The target is the C-terminal domain of a probable glutathione transferase, omega-2, from Caenorhabditis briggsae. The site is a largely helical surface, with aromatic and aliphatic side chains bordered by polar residues and loops.

Target sequence: DPYEKVQQKLLLERLAAVAPAFYAAAQAANNPEGRDEKYAALVKAFEDAEKLLTGDFFSGKAKPGFADYLIFPNYQRVFWLSHILPNSPFSSESFPGPNFPKLAKWYRTLDSIPEVAAASQPTEMGVGF

Starting minibinder, 63 residues: NSNPVPPDEYLELEIEYLDGGRRRTAVYEADSQSELLQIIVEFMKENWDKIRSMRVRVRRRRQ

Folding the sequences together gives this model.
């Protein structure tokens, strides 16, 4: 269905924004003249994803789909950083924090899937995104 | 956004990762959270899919 393909592409493009926003914000963190703008863009990327998550998964179904699996590593690296540097600007108080409860649940649900957990940490050898 | 540690301490970052299928350990030192953040982010850009674990510890300098 051509309309469904276009809608999926638009969804993926919006969800994909978090990775470049994260790296830009993190790289700018020591530059006072640009860091607030880059951080705000990251927050906006999370806000957009939170709004786009209208059910349990970005697939719109009872199970995760292609979009969920493709995007998960992008959110995982932000959440992982938030746990290992709790006093940084990217702390767990902010990411996911209380502002992104749907993404927090989505992350926990995907992280609890054995195939995803194995692929995320010990399975680099056989798995890309 | 610097968050320095006392001068008699430093932050140690230990990363376990796969390099060509072999487990490897990288160790980095930093004097602030801001410096450590940059090290982590640069490592992630090149190696995210290979990282097995990261750990940050506060260490005391031997003098």
């Amino acid at each position: 269905d051509p309309y469904e393909k276009v809608q999926q592409k638009l969804l993926l493009e919006r969800l994909a924004a978090v990775a470049p926003a994260f790296y830009a914000a993190a790289q700018a963190a020591n530059n006072p003249e640009g860091r607030d703008e880059k951080y705000a863009a990251l927050v906006k990327a999370f806000e957009d994803a939170e709004k786009l998550l209208t059910g349990d998964f970005f697939s719109g179904k009872a199970k995760p789909g292609f979009a969920d699996y493709l995007i998960f590593p992008n959110y995982q690296r932000v959440f992982w950083l938030s746990h290992i540097l709790p006093n940084s600007p990217f702390s767990s108080e902010s990411f996911p924090g209380p502002n992104f409860p749907k993404l927090a649940k989505w992350y926990r649900t995907l992280d609890s899937i054995p195939e995803v957990a194995a692929a995320s940490q010990p399975t680099e050898m056989g798995v890309g995104f | 956004n610097s968050n320095p540690v006392p001068p008699d301490e430093y932050l140690e970052l230990e990363i376990e990762y796969l390099d060509g299928g072999r487990r490897r350990t990288a160790v980095y030192e930093a004097d602030s959270q801001s410096e450590l953040l940059q090290i982590i982010v640069e490592f992630m850009k090149e190696n995210w899919d290979k990282i097995r674990s990261m750990r940050v510890r506060v260490r005391r300098r031997r003098q």

All structures and outcomes here are computed, so they are plausible predictions that no measurement has checked.

At the start, the binder's helix lays Leu36 and Leu37 against target Leu85, Ile40 against target Leu81, Met44 against target Phe22, and Trp48 against target Arg77. Beyond the helix, Met54 in the third strand meets target Ile84. Each trial mutates the parent, meaning the best binder so far.

The first trial makes V41M, D49K and I51T, and the predicted verdict is worse binding. In the parent, helix residue Val41 sits against target Tyr23, Ala26 and Gln27, loop residue Ile51 rests on target Trp80, and Asp49 has no stable partner. The variant cannot be placed reliably on the target, so no particular contact can be blamed.

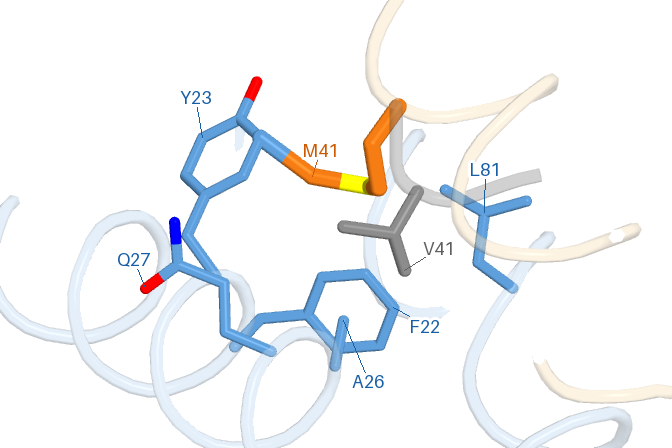
V41M, with the old side chain in gray, the new in orange, and target residues including Tyr23, Ala26 and Gln27 in blue. These views use one predicted model apiece and draw its polar contacts as dashes; a bond that most other predictions lack is treated as absent in the text.

Given E29R, Q33R and V56L, the variant is expected to bind better than the parent. Binder Gln33 only grazed the target, whereas Arg33 lies against target Ile84 and Phe129. In the third strand, the longer Leu56 also reaches Phe129 and forms a main-chain hydrogen bond with target Gly126. Binder Arg29 finds no partner, but Leu11, Trp48 and Arg52 gain contacts. Burying Phe129 plausibly helps, and all three mutations are carried forward.

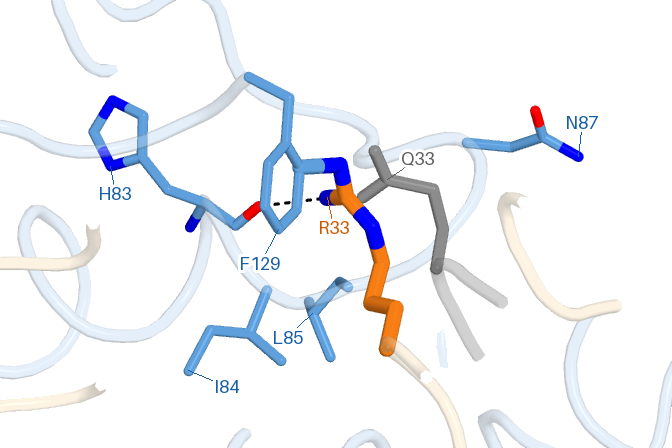
Q33R beside target Ile84, Leu85, Asn87 and Phe129.

After L18V and I51T, the predicted affinity is lower. Binder position 18, in the first strand, is off the interface either way. Thr51 keeps the backbone hydrogen bond to target Arg77 but loses isoleucine's packing against Arg77 and Trp80, and binder Arg55 loses its salt bridge to target Glu124. Either loss could contribute.

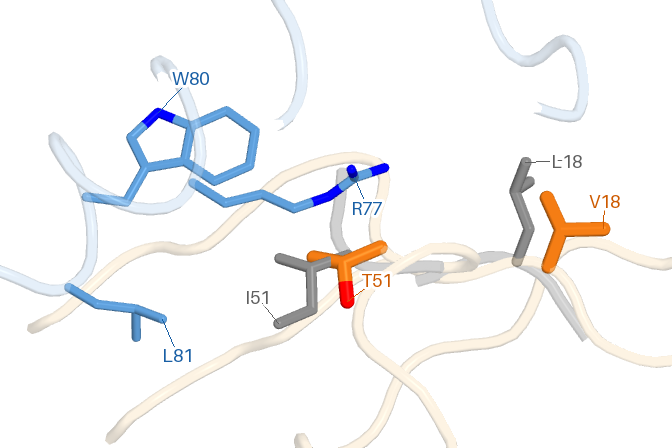
I51T and L18V, with target Arg77, Trp80 and Leu81.

With E14I, K50R and L56V, modelled binding worsens. Binder position 14 engages nothing, and Arg50 gives up only a glancing contact with target Arg77. The likelier cause is Val56, which loses both the hydrogen bond to target Gly126 and the packing on Phe129, perhaps for lack of reach.

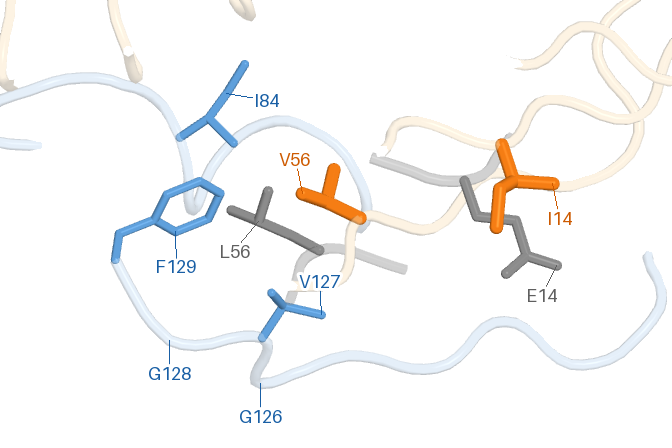
L56V and E14I, with target Ile84, Gly126 and Phe129.

Given L11M and R33M, binding is expected to fall far short of the parent's. Met33 retains arginine's contacts with target Ile84 and Phe129, but Met11 in the first strand lets go of Phe129. Binder Arg52 also loses its hydrogen bond to the backbone of target Ala119 and comes near target Arg77, where the positive charges may repel.

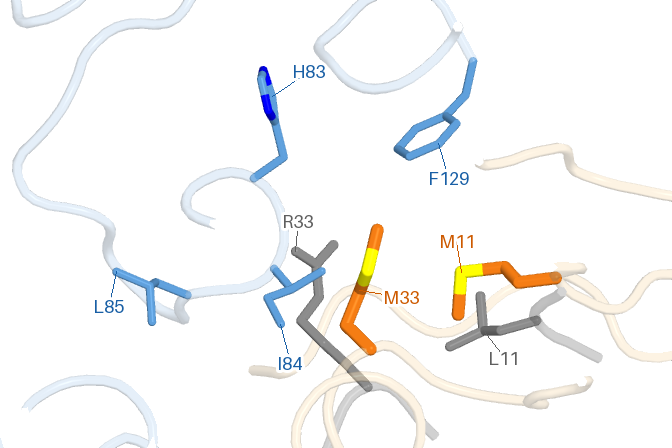
R33M and L11M, with target Ile84 and Phe129.

After M44W and W48Q, the computed affinity is much lower. Binder Met44 had nestled against target Phe22, Tyr23 and Leu81. Trp48, a helical turn away, touched target Ala19, Phe22, Val78 and Leu81 and hydrogen-bonded to Asn74 and Arg77. The variant has no dependable docked position. Glutamine probably cannot replace the broad indole surface, and tryptophan may crowd position 44, though the effects cannot be separated.

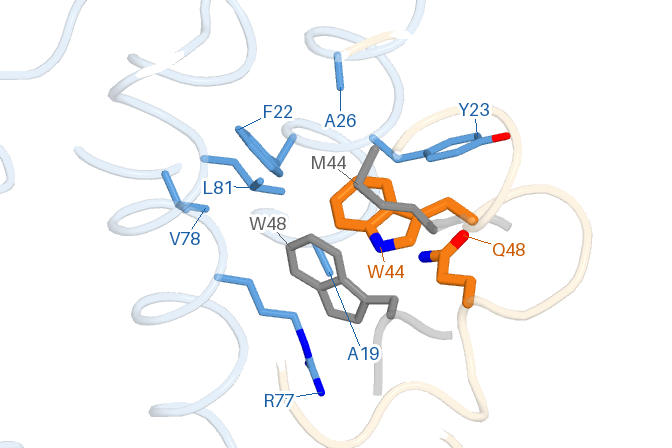
W48Q and M44W among target Ala19, Phe22, Tyr23, Arg77 and Leu81.

For R33Q and I40V, the predicted verdict is improved binding. Gln33 keeps the packing on target Ile84 and Phe129, adds Pro86, and hydrogen-bonds to the Ile84 backbone, a natural role for an amide. The smaller Val40 stays on target Ile84 but leaves Leu81. The gain comes despite the loss of binder Arg55's salt bridge, and this variant becomes the parent.

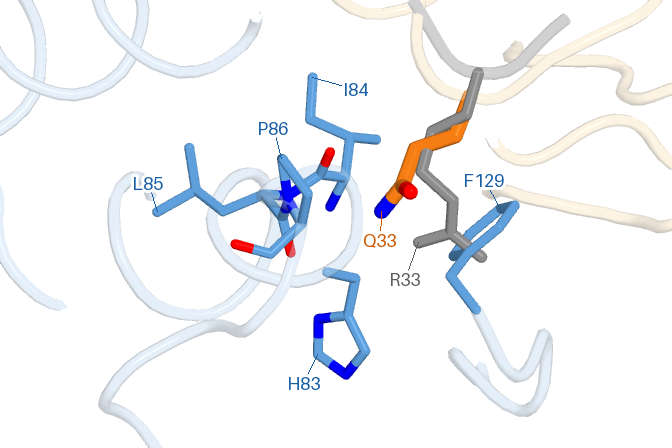
R33Q beside target Ile84, Pro86 and Phe129.

Given Q33R, K50R and I51T, the variant is expected to bind less well than the parent. Arg33 hydrogen-bonds to the backbone of target His83 instead of Ile84, and leaves Pro86 and Phe129. Arg50 has no lasting contact, while Thr51 keeps target Trp80 but stops packing against Arg77. Thinner packing in several places may explain the decline.

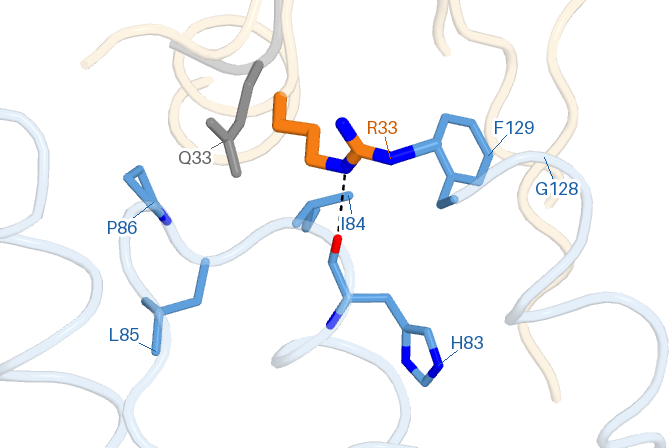
Q33R with target His83, Ile84, Pro86 and Phe129.

After D19V, Q33R and D49K, the predicted affinity drops sharply. Binder position 19 stays off the interface, Arg33 behaves as in the previous trial, and Lys49 loses the backbone hydrogen bond that Asp49 made to target Arg77. The binder shifts, and its Trp48 loses the hydrogen bond to target Asn74. Swapping a negative charge for a positive one near Arg77 may be part of the trouble.

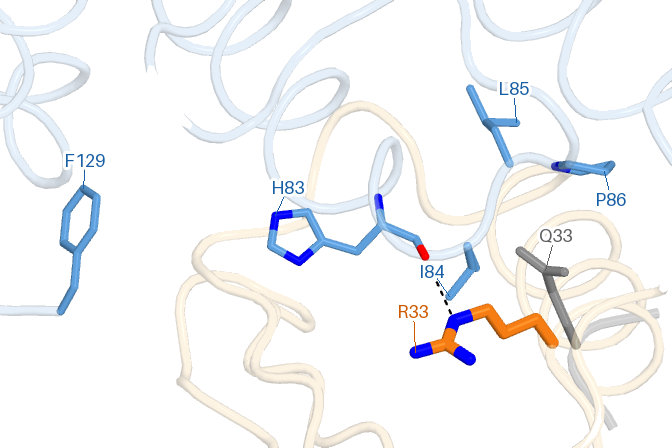
Q33R near target His83 through Pro86, and Phe129.

With Q33R, V40I and L56V, modelled binding worsens greatly. Arg33 retains only target Phe129, Ile40 moves from target Ile84 to Leu81, and Val56 trades leucine's packing, now on target Met125, for a brush with Glu124. This is the previous parent with only L56V added, so the size of the drop again suggests that leucine matters there.

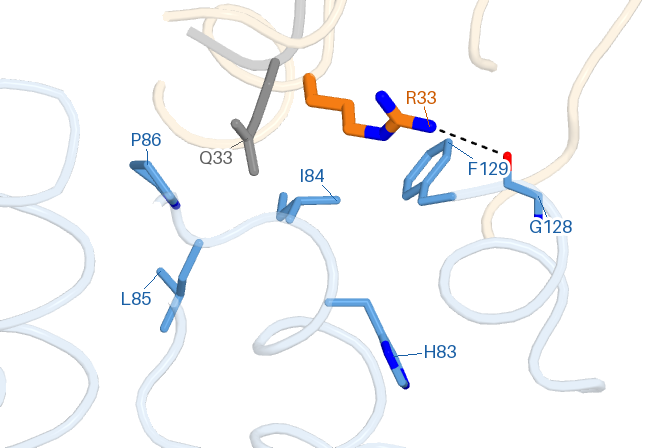
Q33R with target Ile84, Pro86, Gly128 and Phe129.

Given Q38D and I51T, binding is expected to fall short of the parent's. On the helix, Asp38 turns a marginal contact with target Asn30 into a hydrogen bond. However, Thr51 stops packing against target Arg77, and binder Gln33 leaves target Pro86. A new hydrogen bond must compete with water and may not repay lost packing.

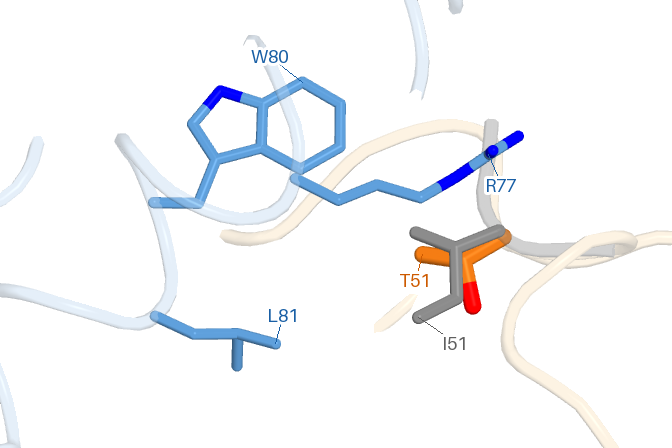
I51T beside target Arg77, Trp80 and Leu81.

After K50R and I51T, the computed affinity is far lower. Arg50, like lysine, only skims target Arg77, and Thr51 keeps its backbone hydrogen bond but packs on neither Arg77 nor Trp80. The binder's helix also loses contacts with target Ala26, Gln27 and Pro86. The same pair fared less badly alongside Q33R, so Arg33 does not appear harmful in every setting.

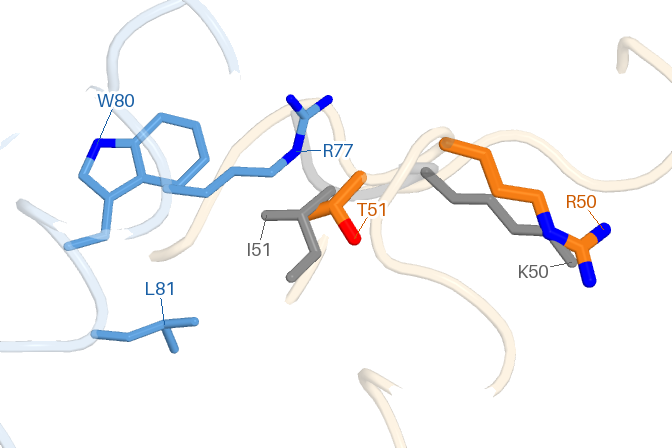
I51T and K50R, with target Arg77, Trp80 and Leu81.

For M44V, K45M and D49W, all on the helix, the predicted verdict is much worse binding. The short Val44 keeps target Leu81 but loses target Phe22 and Tyr23, which Met45 picks up. Trp49 lies against target Pro73 and Asn74, without the backbone hydrogen bond to Arg77. The added hydrophobic contacts apparently do not substitute for the original arrangement.

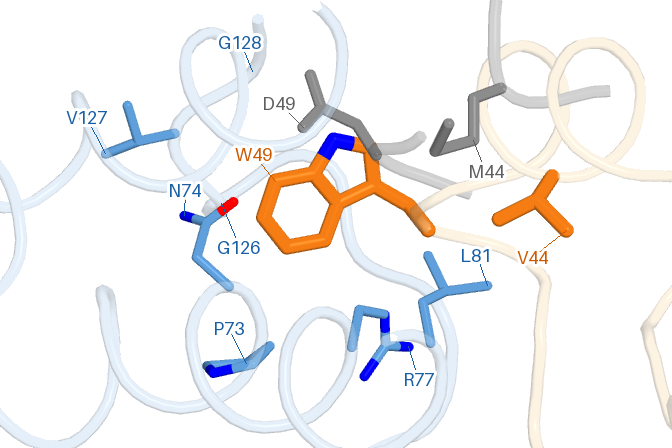
D49W and M44V, with target Pro73, Asn74, Arg77 and Leu81.

Given V41M and K50R, the variant is expected to trail the parent in binding. Met41 meets target Tyr23, Ala26 and Gln27 just as valine did, and position 50 remains marginal. Binder Gln33 loses target Pro86, but otherwise the contacts offer little explanation.

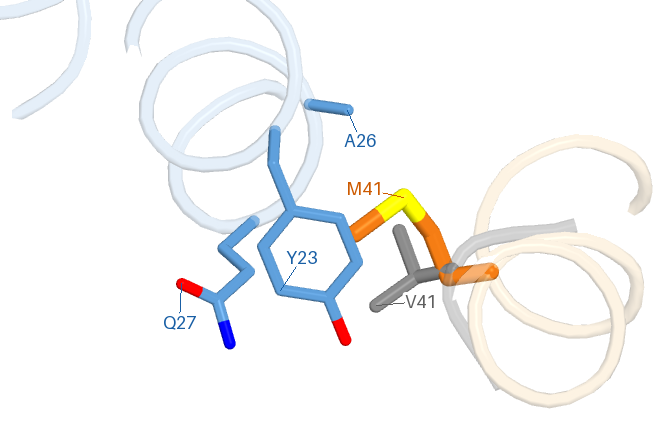
V41M against target Tyr23, Ala26 and Gln27.

After Q33R and L37A, the predicted affinity is much lower. Arg33 packs along target Ile84, Leu85 and Pro86, and the binder's N-terminus gains contacts. Ala37, however, scarcely reaches target Ala26, Ala29 and Ile84, which leucine covered, probably leaving a hydrophobic gap. Binder Ser34 and Ile51 also lose backbone hydrogen bonds to the target.

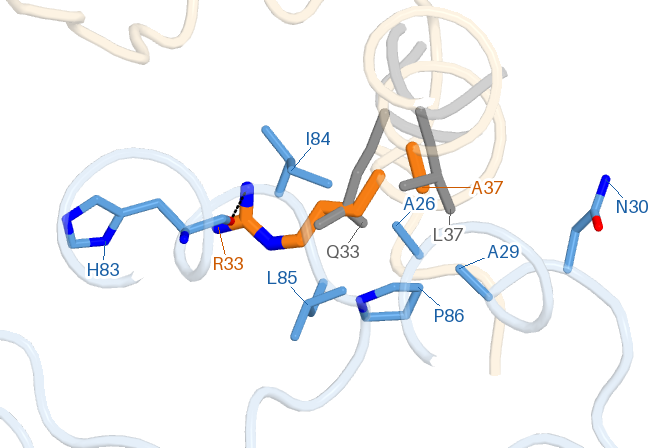
Q33R and L37A, with target Ala26, Ala29, Ile84 and Pro86.

With V41M and I51T, modelled binding improves. Met41 keeps target Tyr23 and Ala26 and exchanges Gln27 for Phe22, which binder Met44 releases. Thr51 retains target Trp80 and its backbone hydrogen bond to Arg77. Binder Leu37 and Leu56 gain target Leu85 and Ile84, respectively. Flexible methionine suits aromatic neighbours, but both mutations also appeared in losing variants, even together, so the benefit seems to depend on the surrounding sequence. Both are carried forward.

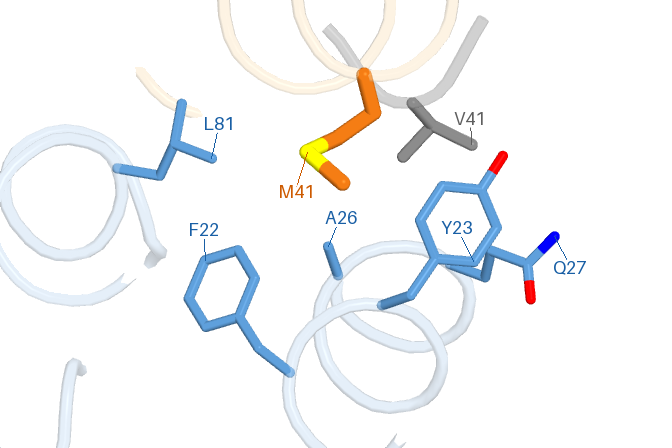
V41M with target Phe22, Tyr23 and Ala26.

Given R55L and R60L, the variant is expected to bind far less well than the parent. Both sit in the third strand, where Arg55 again forms a salt bridge with target Glu124 in the parent and Arg60 has no regular partner. No reliable complex emerges for the variant. Losing the charge pair is one possible cause, but an earlier trial improved while losing it, so a disturbance of the strand itself is also plausible.

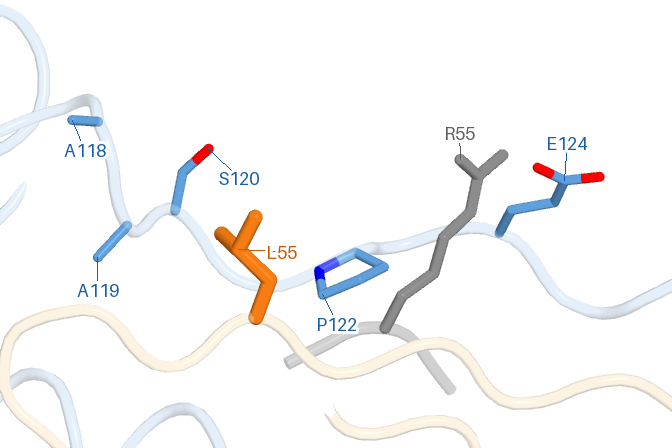
R55L, with the variant laid onto the parent's pose, near target Ala119, Pro122 and Glu124.

The best design overall carries E29R, I40V, V41M, I51T and V56L. It has a confidently modelled interface and is predicted to bind far better than the start.

Final sequence: NSNPVPPDEYLELEIEYLDGGRRRTAVYRADSQSELLQIVMEFMKENWDKTRSMRLRVRRRRQ

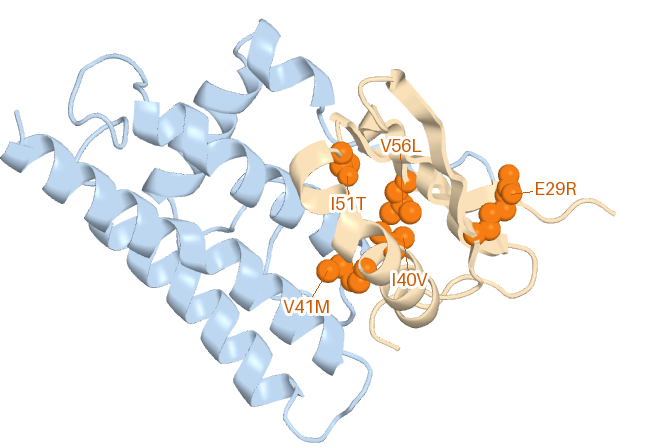
The final complex, with the target in pale blue, the binder in pale orange, and side chains that differ from the start as orange spheres.

The predictions favor a binder with a hydrophobic helical face. Trp48 spans target Ala19, Phe22, Arg77 and Leu81 and hydrogen-bonds to Asn74. Flexible methionines at binder positions 41 and 44 cover target Phe22, Tyr23 and Leu81, while binder Leu36, Leu37 and Val40 gather around target Ile84. At one end of the helix, polar Gln33 and Ser34 hydrogen-bond to the target's His83 backbone and Asn30. Past the other end, position 51 takes isoleucine, or threonine in a suitable context, to rest on target Trp80 with its backbone bonded to Arg77. The third strand contributes nonpolar Met54 and Leu56, with Arg55 facing target Glu124.

Because the mutations came in groups, the cautions are inferences. The predictions argue against shrinking binder residues 37, 44, 48 or 56, replacing Asp49 with lysine or tryptophan, putting arginine at 50, or exchanging Arg55 and Arg60 for leucines.